# Designing a minibinder for a thioredoxin domain

The target is a thioredoxin domain-containing protein from Burkholderiales, and the sequence here may cover just one domain. Its binding site spans loops, strands and parts of helices.

Target sequence: MLSLCAPLAAALEIVPFSAEALAQAQRADAPIALHFHSKSCGTCRLQAKAFEAMRADTGLALTLLVVDFDEDRETSRAFRVMAPGALIVLRGSVERARLLGVVEPERLRAALRSAL

Starting binder, 89 residues: GPSYDEEYRREVRRLARIVRRALRRNRGNLRRALVDAAREILREMAYELDPSQIKGAVRFLVEELAGDEEEEISDELVEEAYEEAARDA

Predicted complex (target, then binder):
Amino acid sequence: MLSLCAPLAAALEIVPFSAEALAQAQRADAPIALHFHSKSCGTCRLQAKAFEAMRADTGLALTLLVVDFDEDRETSRAFRVMAPGALIVLRGSVERARLLGVVEPERLRAALRSAL
Amino acid sequence: GPSYDEEYRREVRRLARIVRRALRRNRGNLRRALVDAAREILREMAYELDPSQIKGAVRFLVEELAGDEEEEISDELVEEAYEEAARDA
Repeated sequence: MLSLCAPLAAALEIVPFSAEALAQAQRADAPIALHFHSKSCGTCRLQAKAFEAMRADTGLALTLLVVDFDEDRETSRAFRVMAPGALIVLRGSVERARLLGVVEPERLRAALRSAL
Repeated sequence: GPSYDEEYRREVRRLARIVRRALRRNRGNLRRALVDAAREILREMAYELDPSQIKGAVRFLVEELAGDEEEEISDELVEEAYEEAARDA
């Protein structure tokens, strides 16, 4: 079987935020995104549903770190995030996109791709 | 790229204008500034922002624009101000 001619791309990996995961991506100059999520945020739930569906997108090879906006004010402050429902997309240490309140899957996907 | 940053910055500027106006109208009264800011944002932007986003934005911007020092706004104060604003909206 020819695995080199048509390699399967890594899927979107959605995991809880950790400073170590972010630092590792920065050292590797890797694409990574932060989703600031709150349980009381309806927009956040719609966004999370869209991201979950994106796991099937074989061209979306990056990690999405879910930041608990209610419990992790330090990370929100560090990234100057004012509200839940924000998405920040990075390549290494360089910010490629920042959205607030966007729920449309095609717009979210385009933002994630800006780091690839 | 730049279009995402431009949209974000436009929304921040719009929110900041509302909060700055509320602070001017309620000089020296942080609680009333929070209520007024939340009320105006609900009137103008409720179709774009859910309640938790409005509370977050109001808290963040009032802290940035009013306090030059450690005027940290408690979660309880923000919640109370939002609820009062929402009753009037």

All structures and changes in binding described here are computed, not measured.

The binder's first helix lies along target Arg98, Leu99 and Leu100. Its third helix and the preceding loop meet target Cys41 to Thr43 and Arg80 to Pro84. Each variant is built from and compared with the incumbent, the best design so far.

## The rim and the contact helices

What does D75F do in the binder's fourth helix? It weakens predicted binding. Binder Asp75 only grazes target Arg73, and phenylalanine finds no lasting partner. Elsewhere, binder Gly1 gains a backbone hydrogen bond with target Arg96, but binder Asp50 and Ala57 lose their packing against target Cys41 and Met82, respectively.

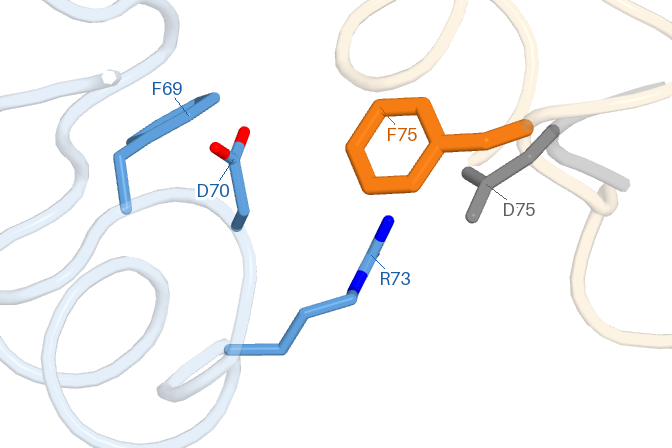
D75F is shown with the old side chain gray, the new one orange, and target Phe69, Asp70 and Arg73 blue. The close-ups each come from a single predicted structure, whose polar contacts are dashed; the description keeps to bonds found in a majority of the models.

How does Y8W+F60V+E64Q fare across the first and third helices? Predicted binding is weaker, and the variant cannot be placed reliably. In the incumbent, binder Tyr8 rests on target Arg98 and Leu100, binder Phe60 covers target Arg80 and Met82, and binder Glu64 forms a salt bridge with that arginine. The larger ring, the lost ring or the lost charge could each contribute.

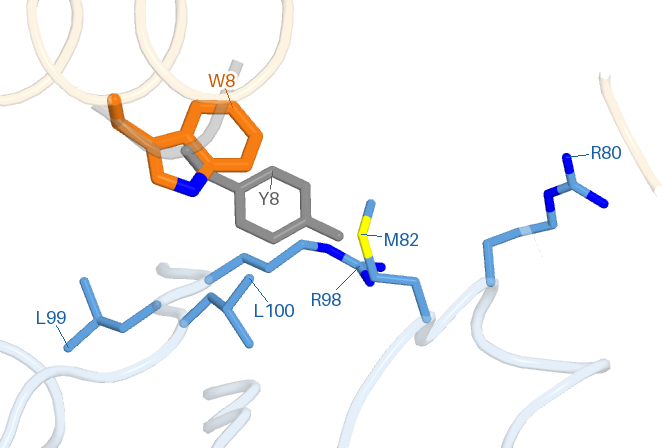
Y8W is overlaid on the incumbent's pose near target Met82, Arg98 and Leu100.

What follows from Y8F+D50S+A57L? Predicted binding is much weaker, with no dependable bound model. Binder Asp50, in the loop, had hydrogen-bonded to target Thr43 and the backbone of Gly42 and Thr43, which a short, neutral serine may struggle to match. However, the binder also loses the Tyr8 hydroxyl and gains bulk at Ala57, against target Met82.

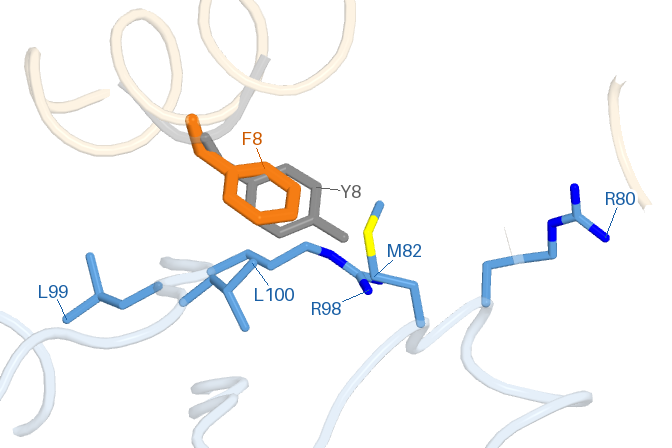
Y8F is superimposed on the incumbent's pose beside target Arg98, Leu99 and Leu100.

And D5N+A57V+F60I? This variant has much weaker predicted binding and an uncertain placement. Binder Asp5 had only brushed target Arg98, whereas binder Ala57 and Phe60 both lay against target Met82. Valine and isoleucine branch close to the backbone and may fit this helical face poorly, though neither is tested alone here.

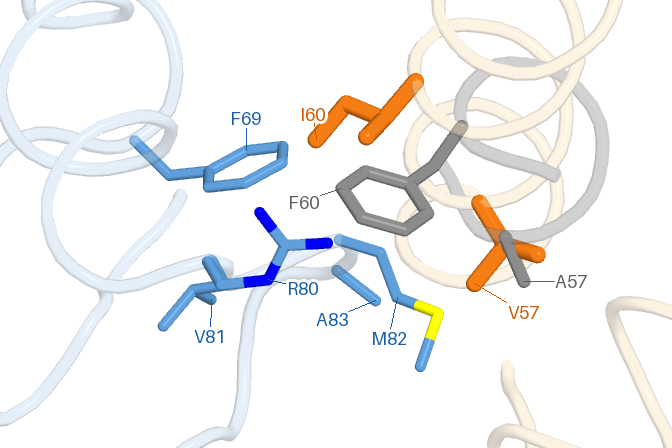
F60I and A57V appear with target Arg80, Val81, Met82 and Ala83.

What happens with D5S, early in the first helix? Predicted binding is stronger, and this variant becomes the incumbent. Binder Ser5 lightly touches target Glu95, Ala97 and Arg98, while binder Tyr8 gains packing on target Leu99 and binder Leu61 on target Met82. Removing a negative charge near the target's glutamate may let the helix settle more closely.

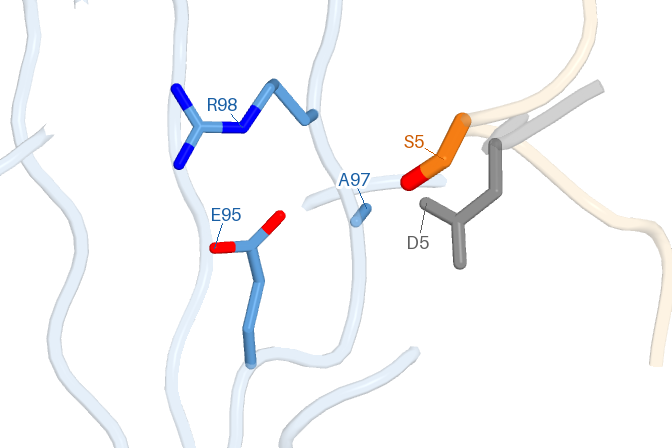
D5S is shown beside target Glu95, Ala97 and Arg98.

## The third helix and its surroundings

How does the third helix respond to A57P? Predicted binding becomes far weaker, and no reliable complex emerges. Binder Ala57 packs against target Met82 and shares a backbone hydrogen bond with it. Proline lacks an amide hydrogen and can distort a helix, so it probably disrupts this close approach.

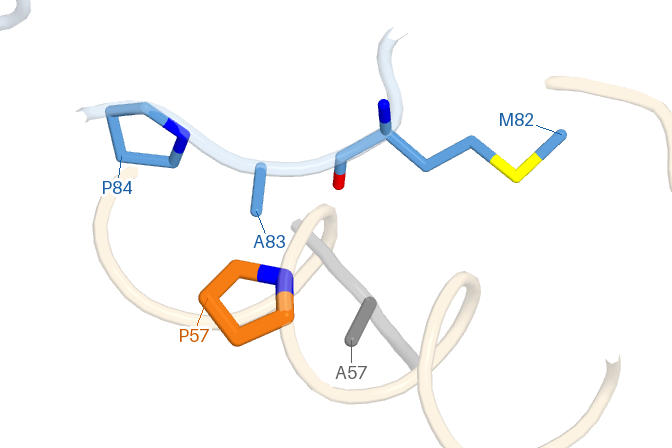
A57P is drawn with target Met82, Ala83 and Pro84.

What about R59K, on the same helix? It gives far weaker predicted binding, without a trustworthy pose. Binder Arg59 sits near the similarly charged target Arg73, and lysine keeps that charge. The contacts do not explain the loss.

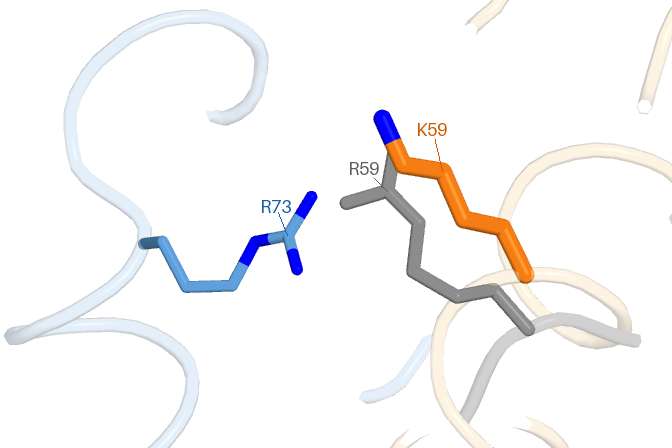
R59K appears next to target Arg73.

Where does R39E+G56S+F60Y lead? Predicted binding strengthens, and all three substitutions join the incumbent. Binder Gly56 had only skimmed target Met82, whereas serine packs against target Phe69 and Ala83. Binder Tyr60 keeps the ring's contacts with target Arg80, Val81 and Met82, and position 39, in the second helix, has no stable contact before or after. Binder Leu49 also gains packing on target Leu100, and binder Gln53 on target Thr43. Serine plausibly fills a small gap, but its contribution is not isolated.

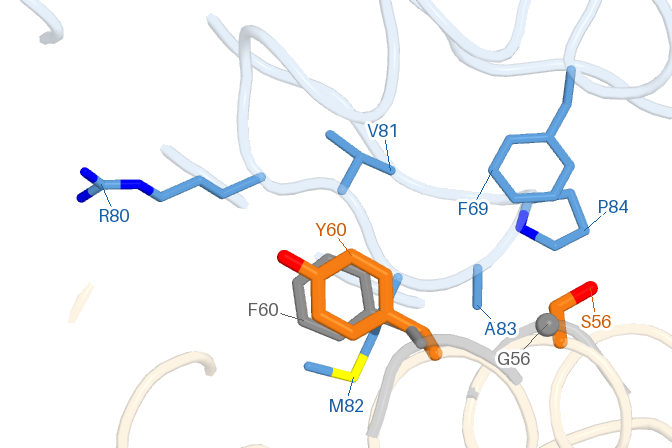
F60Y and G56S are shown with target Phe69 and Arg80 through Pro84.

What does Y8D do in the neighbouring first helix? Predicted binding is much weaker, leaving the binder's position unresolved. Binder Tyr8 spreads across target Arg98, Leu99 and Leu100. Aspartate probably covers too little of this strand and brings a charge against its leucines.

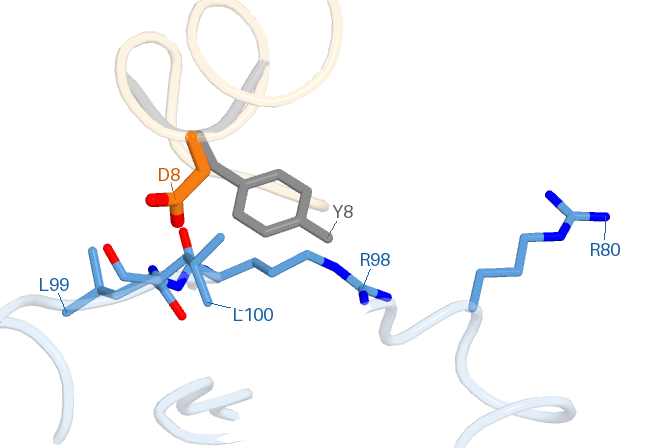
Y8D is laid onto the incumbent's pose with target Arg80, Arg98, Leu99 and Leu100.

## Outer loops and the charged edge

How does the loop substitution E72A fare? Predicted binding is essentially unchanged, so the incumbent stays. Binder Glu72 forms a salt bridge with target Arg73, and alanine makes no persistent contact. Such a pair may be worth little at an edge, where water competes for both charges.

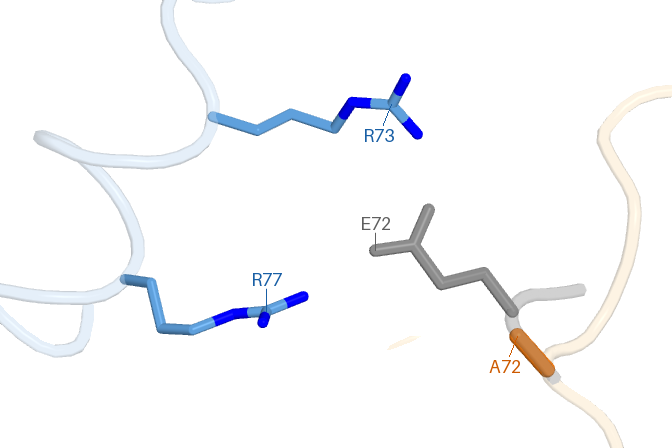
E72A is drawn near target Arg73 and Arg77.

What comes of N29D in another binder loop? Predicted binding stays about level, and the substitution is not kept. Neither asparagine nor aspartate steadily touches the target, consistent with a position outside the interface.

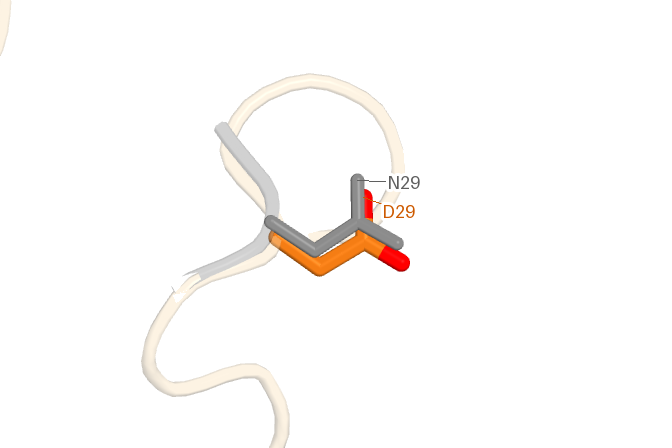
N29D is shown with no target residue close enough to draw.

What is the effect of R59A? Predicted binding is far weaker. Alanine removes the positive charge near target Arg73 and has no stable contact of its own. Binder Leu49 also loses its packing on target Leu100, as does binder Gln53 on target Thr43. Since lysine fares badly too, arginine may support the binder's shape or orientation in a way its target contacts do not reveal.

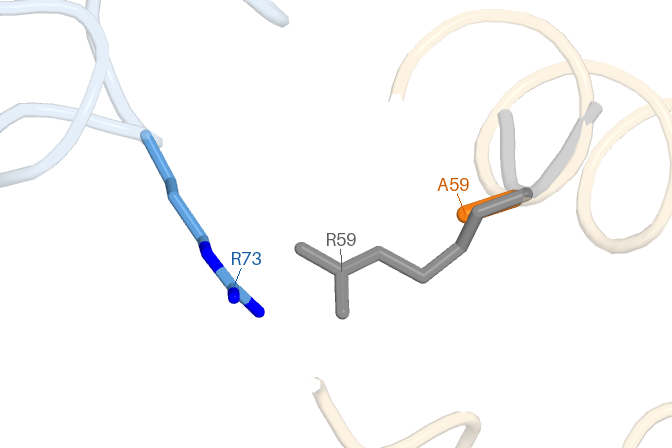
R59A is pictured with target Arg73.

## The central loop and adjacent strand

How does L15M+S56Q+R59E compare? Its predicted binding is much weaker, and its pose is unreliable. Binder Leu15 had scarcely reached target Met82, while binder Ser56 fitted against target Phe69 and Ala83. Glutamine may crowd that space, but the variant also replaces binder Arg59, already costly to change alone.

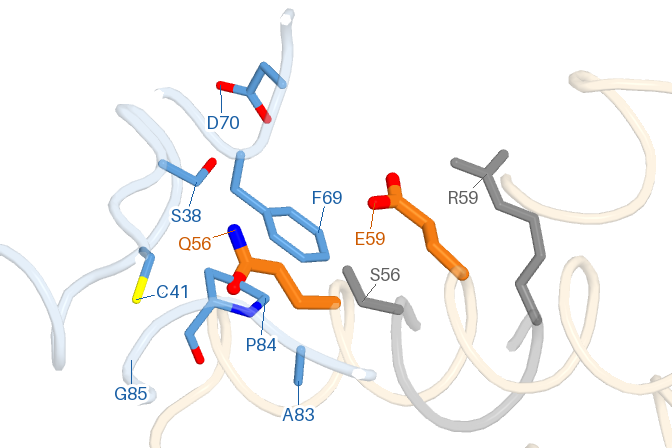
S56Q and R59E are overlaid on the incumbent's pose near target Cys41, Phe69, Asp70 and Ala83.

What happens with Y60V? Predicted binding weakens sharply. Binder Tyr60 spans target Arg80, Val81 and Met82, whereas valine reaches only the methionine. A new hydrogen bond from binder Tyr8 to the backbone of target Arg80 does not compensate, suggesting that this loop suits a broad aromatic ring.

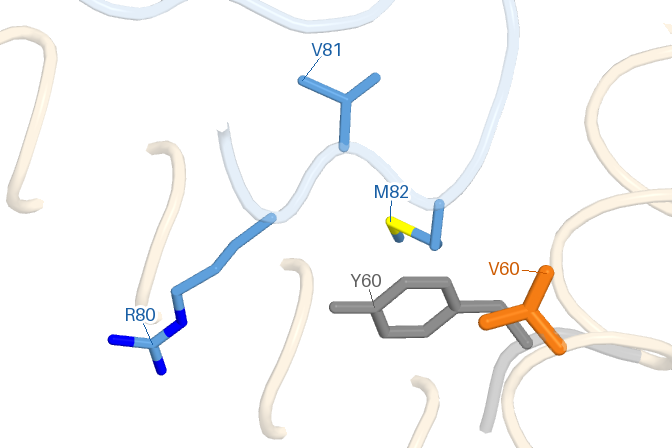
Y60V appears against target Arg80, Val81 and Met82.

And Y4H+L49I+R59V? Predicted binding is far weaker, with no convincing bound arrangement. In the incumbent, binder Tyr4 nestles among target Ala97, Leu99, Ala110 and Ala111 and hydrogen-bonds to the Ala110 backbone, while binder Leu49 meets target Leu100. Histidine may cover that nonpolar patch less well, but the other substitutions, especially the loss of binder Arg59, obscure its role.

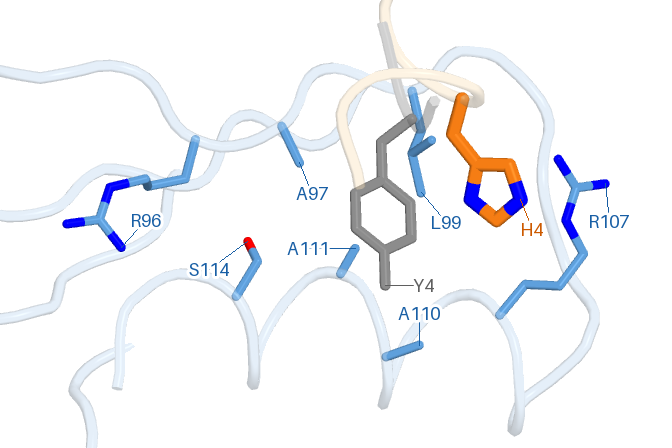
Y4H is superimposed on the incumbent's pose among target Ala97, Leu99, Ala110 and Ala111.

What does E11Q do in the first helix? It makes predicted binding stronger and is carried forward. Binder Glu11 hardly contacts target Leu100, but glutamine hydrogen-bonds to that residue's backbone. An amide can donate a hydrogen bond where a charged carboxylate cannot, and it is probably easier to accommodate beside a leucine.

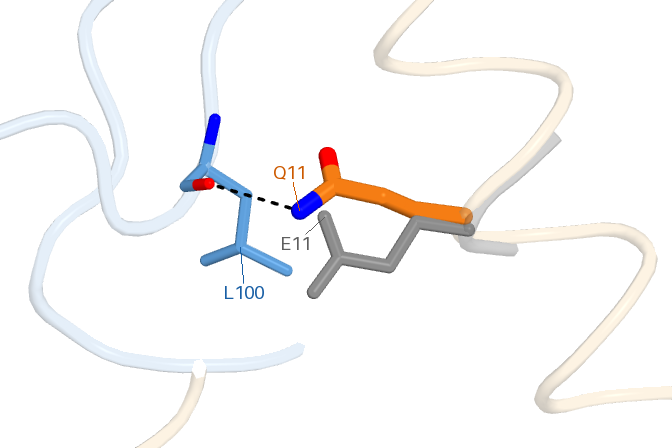
E11Q is shown beside target Leu100.

How does L61F fare in the third helix? Predicted binding is about the same, and the binder keeps Leu61. Either side chain rests on target Met82. Binder Tyr8 and Leu15 gain packing on that methionine while binder Ala57 loses it, so the ring seems to redistribute contact without a net benefit.

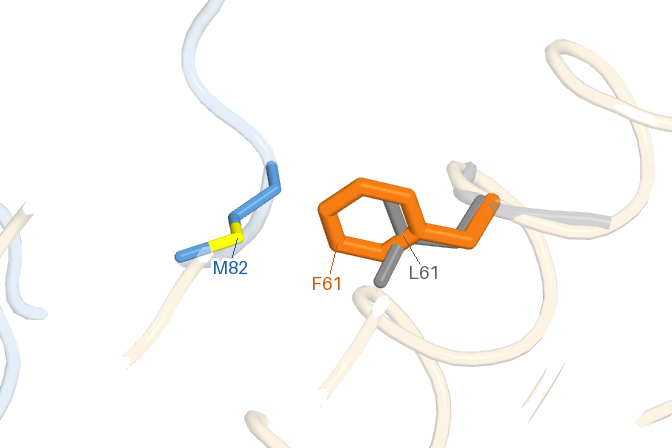
L61F is drawn with target Met82.

What follows from S56I? Predicted binding is much weaker. Isoleucine keeps serine's contact with target Phe69 but trades target Ala83 for Cys41 and Pro84. Binder Tyr8 and Ser52 gain hydrogen bonds to the target backbone, and binder Gln11 packs against target Leu100. However, binder Asp50 loses its bond to target Gly42, and binder Gln53 its packing on target Ala83 and Pro84. The extra bulk appears to displace interactions more valuable than those it adds.

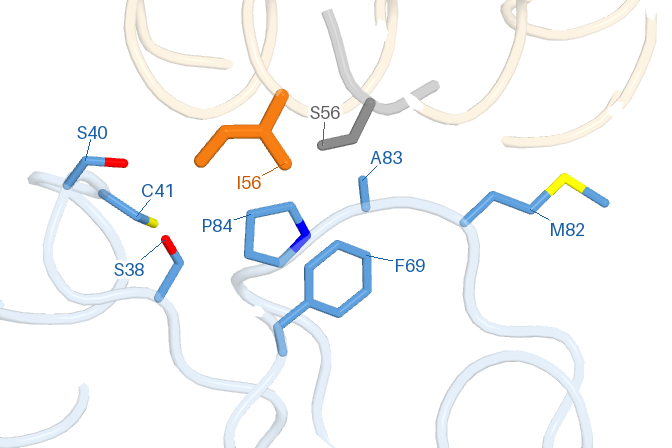
S56I appears among target Cys41, Phe69, Ala83 and Pro84.

What is the result of E7N+Q53M+E64N? Predicted binding hardly changes, and the incumbent stands. The binder loses Glu7's salt bridge with target Arg107, Gln53's hydrogen bonds to target Thr43 and Pro84, and Glu64's faint contact with target Arg80. Binder Tyr4 and Tyr8 also stop packing on target Leu99. In exchange, binder Met53 reaches target Leu100 and Gly101, and binder Gln11 packs on that leucine, so new packing may offset the losses.

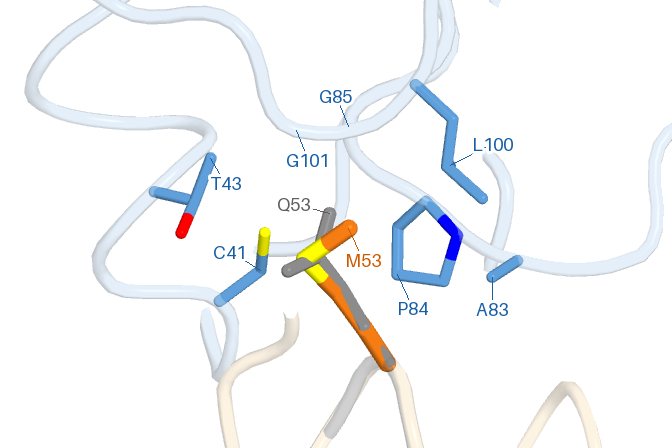
Q53M is shown with target Thr43, Pro84, Leu100 and Gly101.

## The whole interface

The best design carries D5S+E11Q+R39E+G56S+F60Y. Its predicted binding is much stronger than the starting binder's, and its interface is modelled with confidence.

Final sequence: GPSYSEEYRRQVRRLARIVRRALRRNRGNLRRALVDAAEEILREMAYELDPSQIKSAVRYLVEELAGDEEEEISDELVEEAYEEAARDA

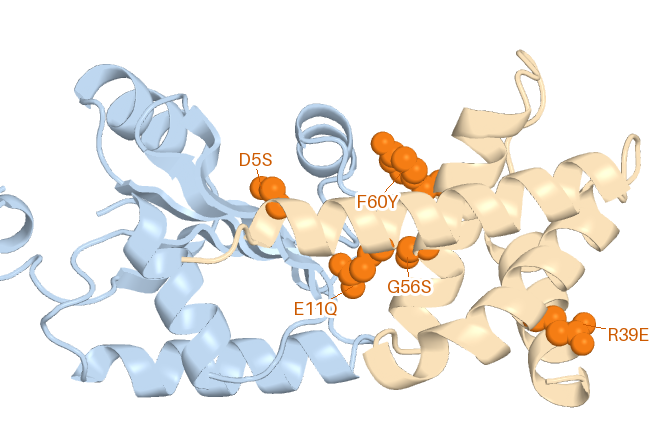
The final complex shows the target in pale blue and the binder in pale orange, with side chains that differ from the start as orange spheres.

Along the target strand from Ala97 to Leu100, the predictions favor aromatic coverage from binder Tyr8 and probably Tyr4, with Leu49 alongside. They also favor neutral polar side chains over the original acids at binder positions 5 and 11: a small serine at the edge, and a glutamine that bonds to the target backbone.

Around target Met82, the favored binder has an aromatic ring at 60, a small alanine at 57 that allows backbone pairing, and nonpolar support from Val12 and either leucine or phenylalanine at 61. A small serine at binder position 56 fits against target Phe69 and Ala83. Binder Asp50 and Gln53 supply hydrogen bonds around target Thr43, although methionine at 53 is tolerated in one combination.

In the binder, the predictions argue against an acid at 8, bulk at 56, proline at 57 and valine at 60. They favor keeping Arg59, even though its contacts do not reveal why, and place little weight on the outlying salt bridge from Glu72.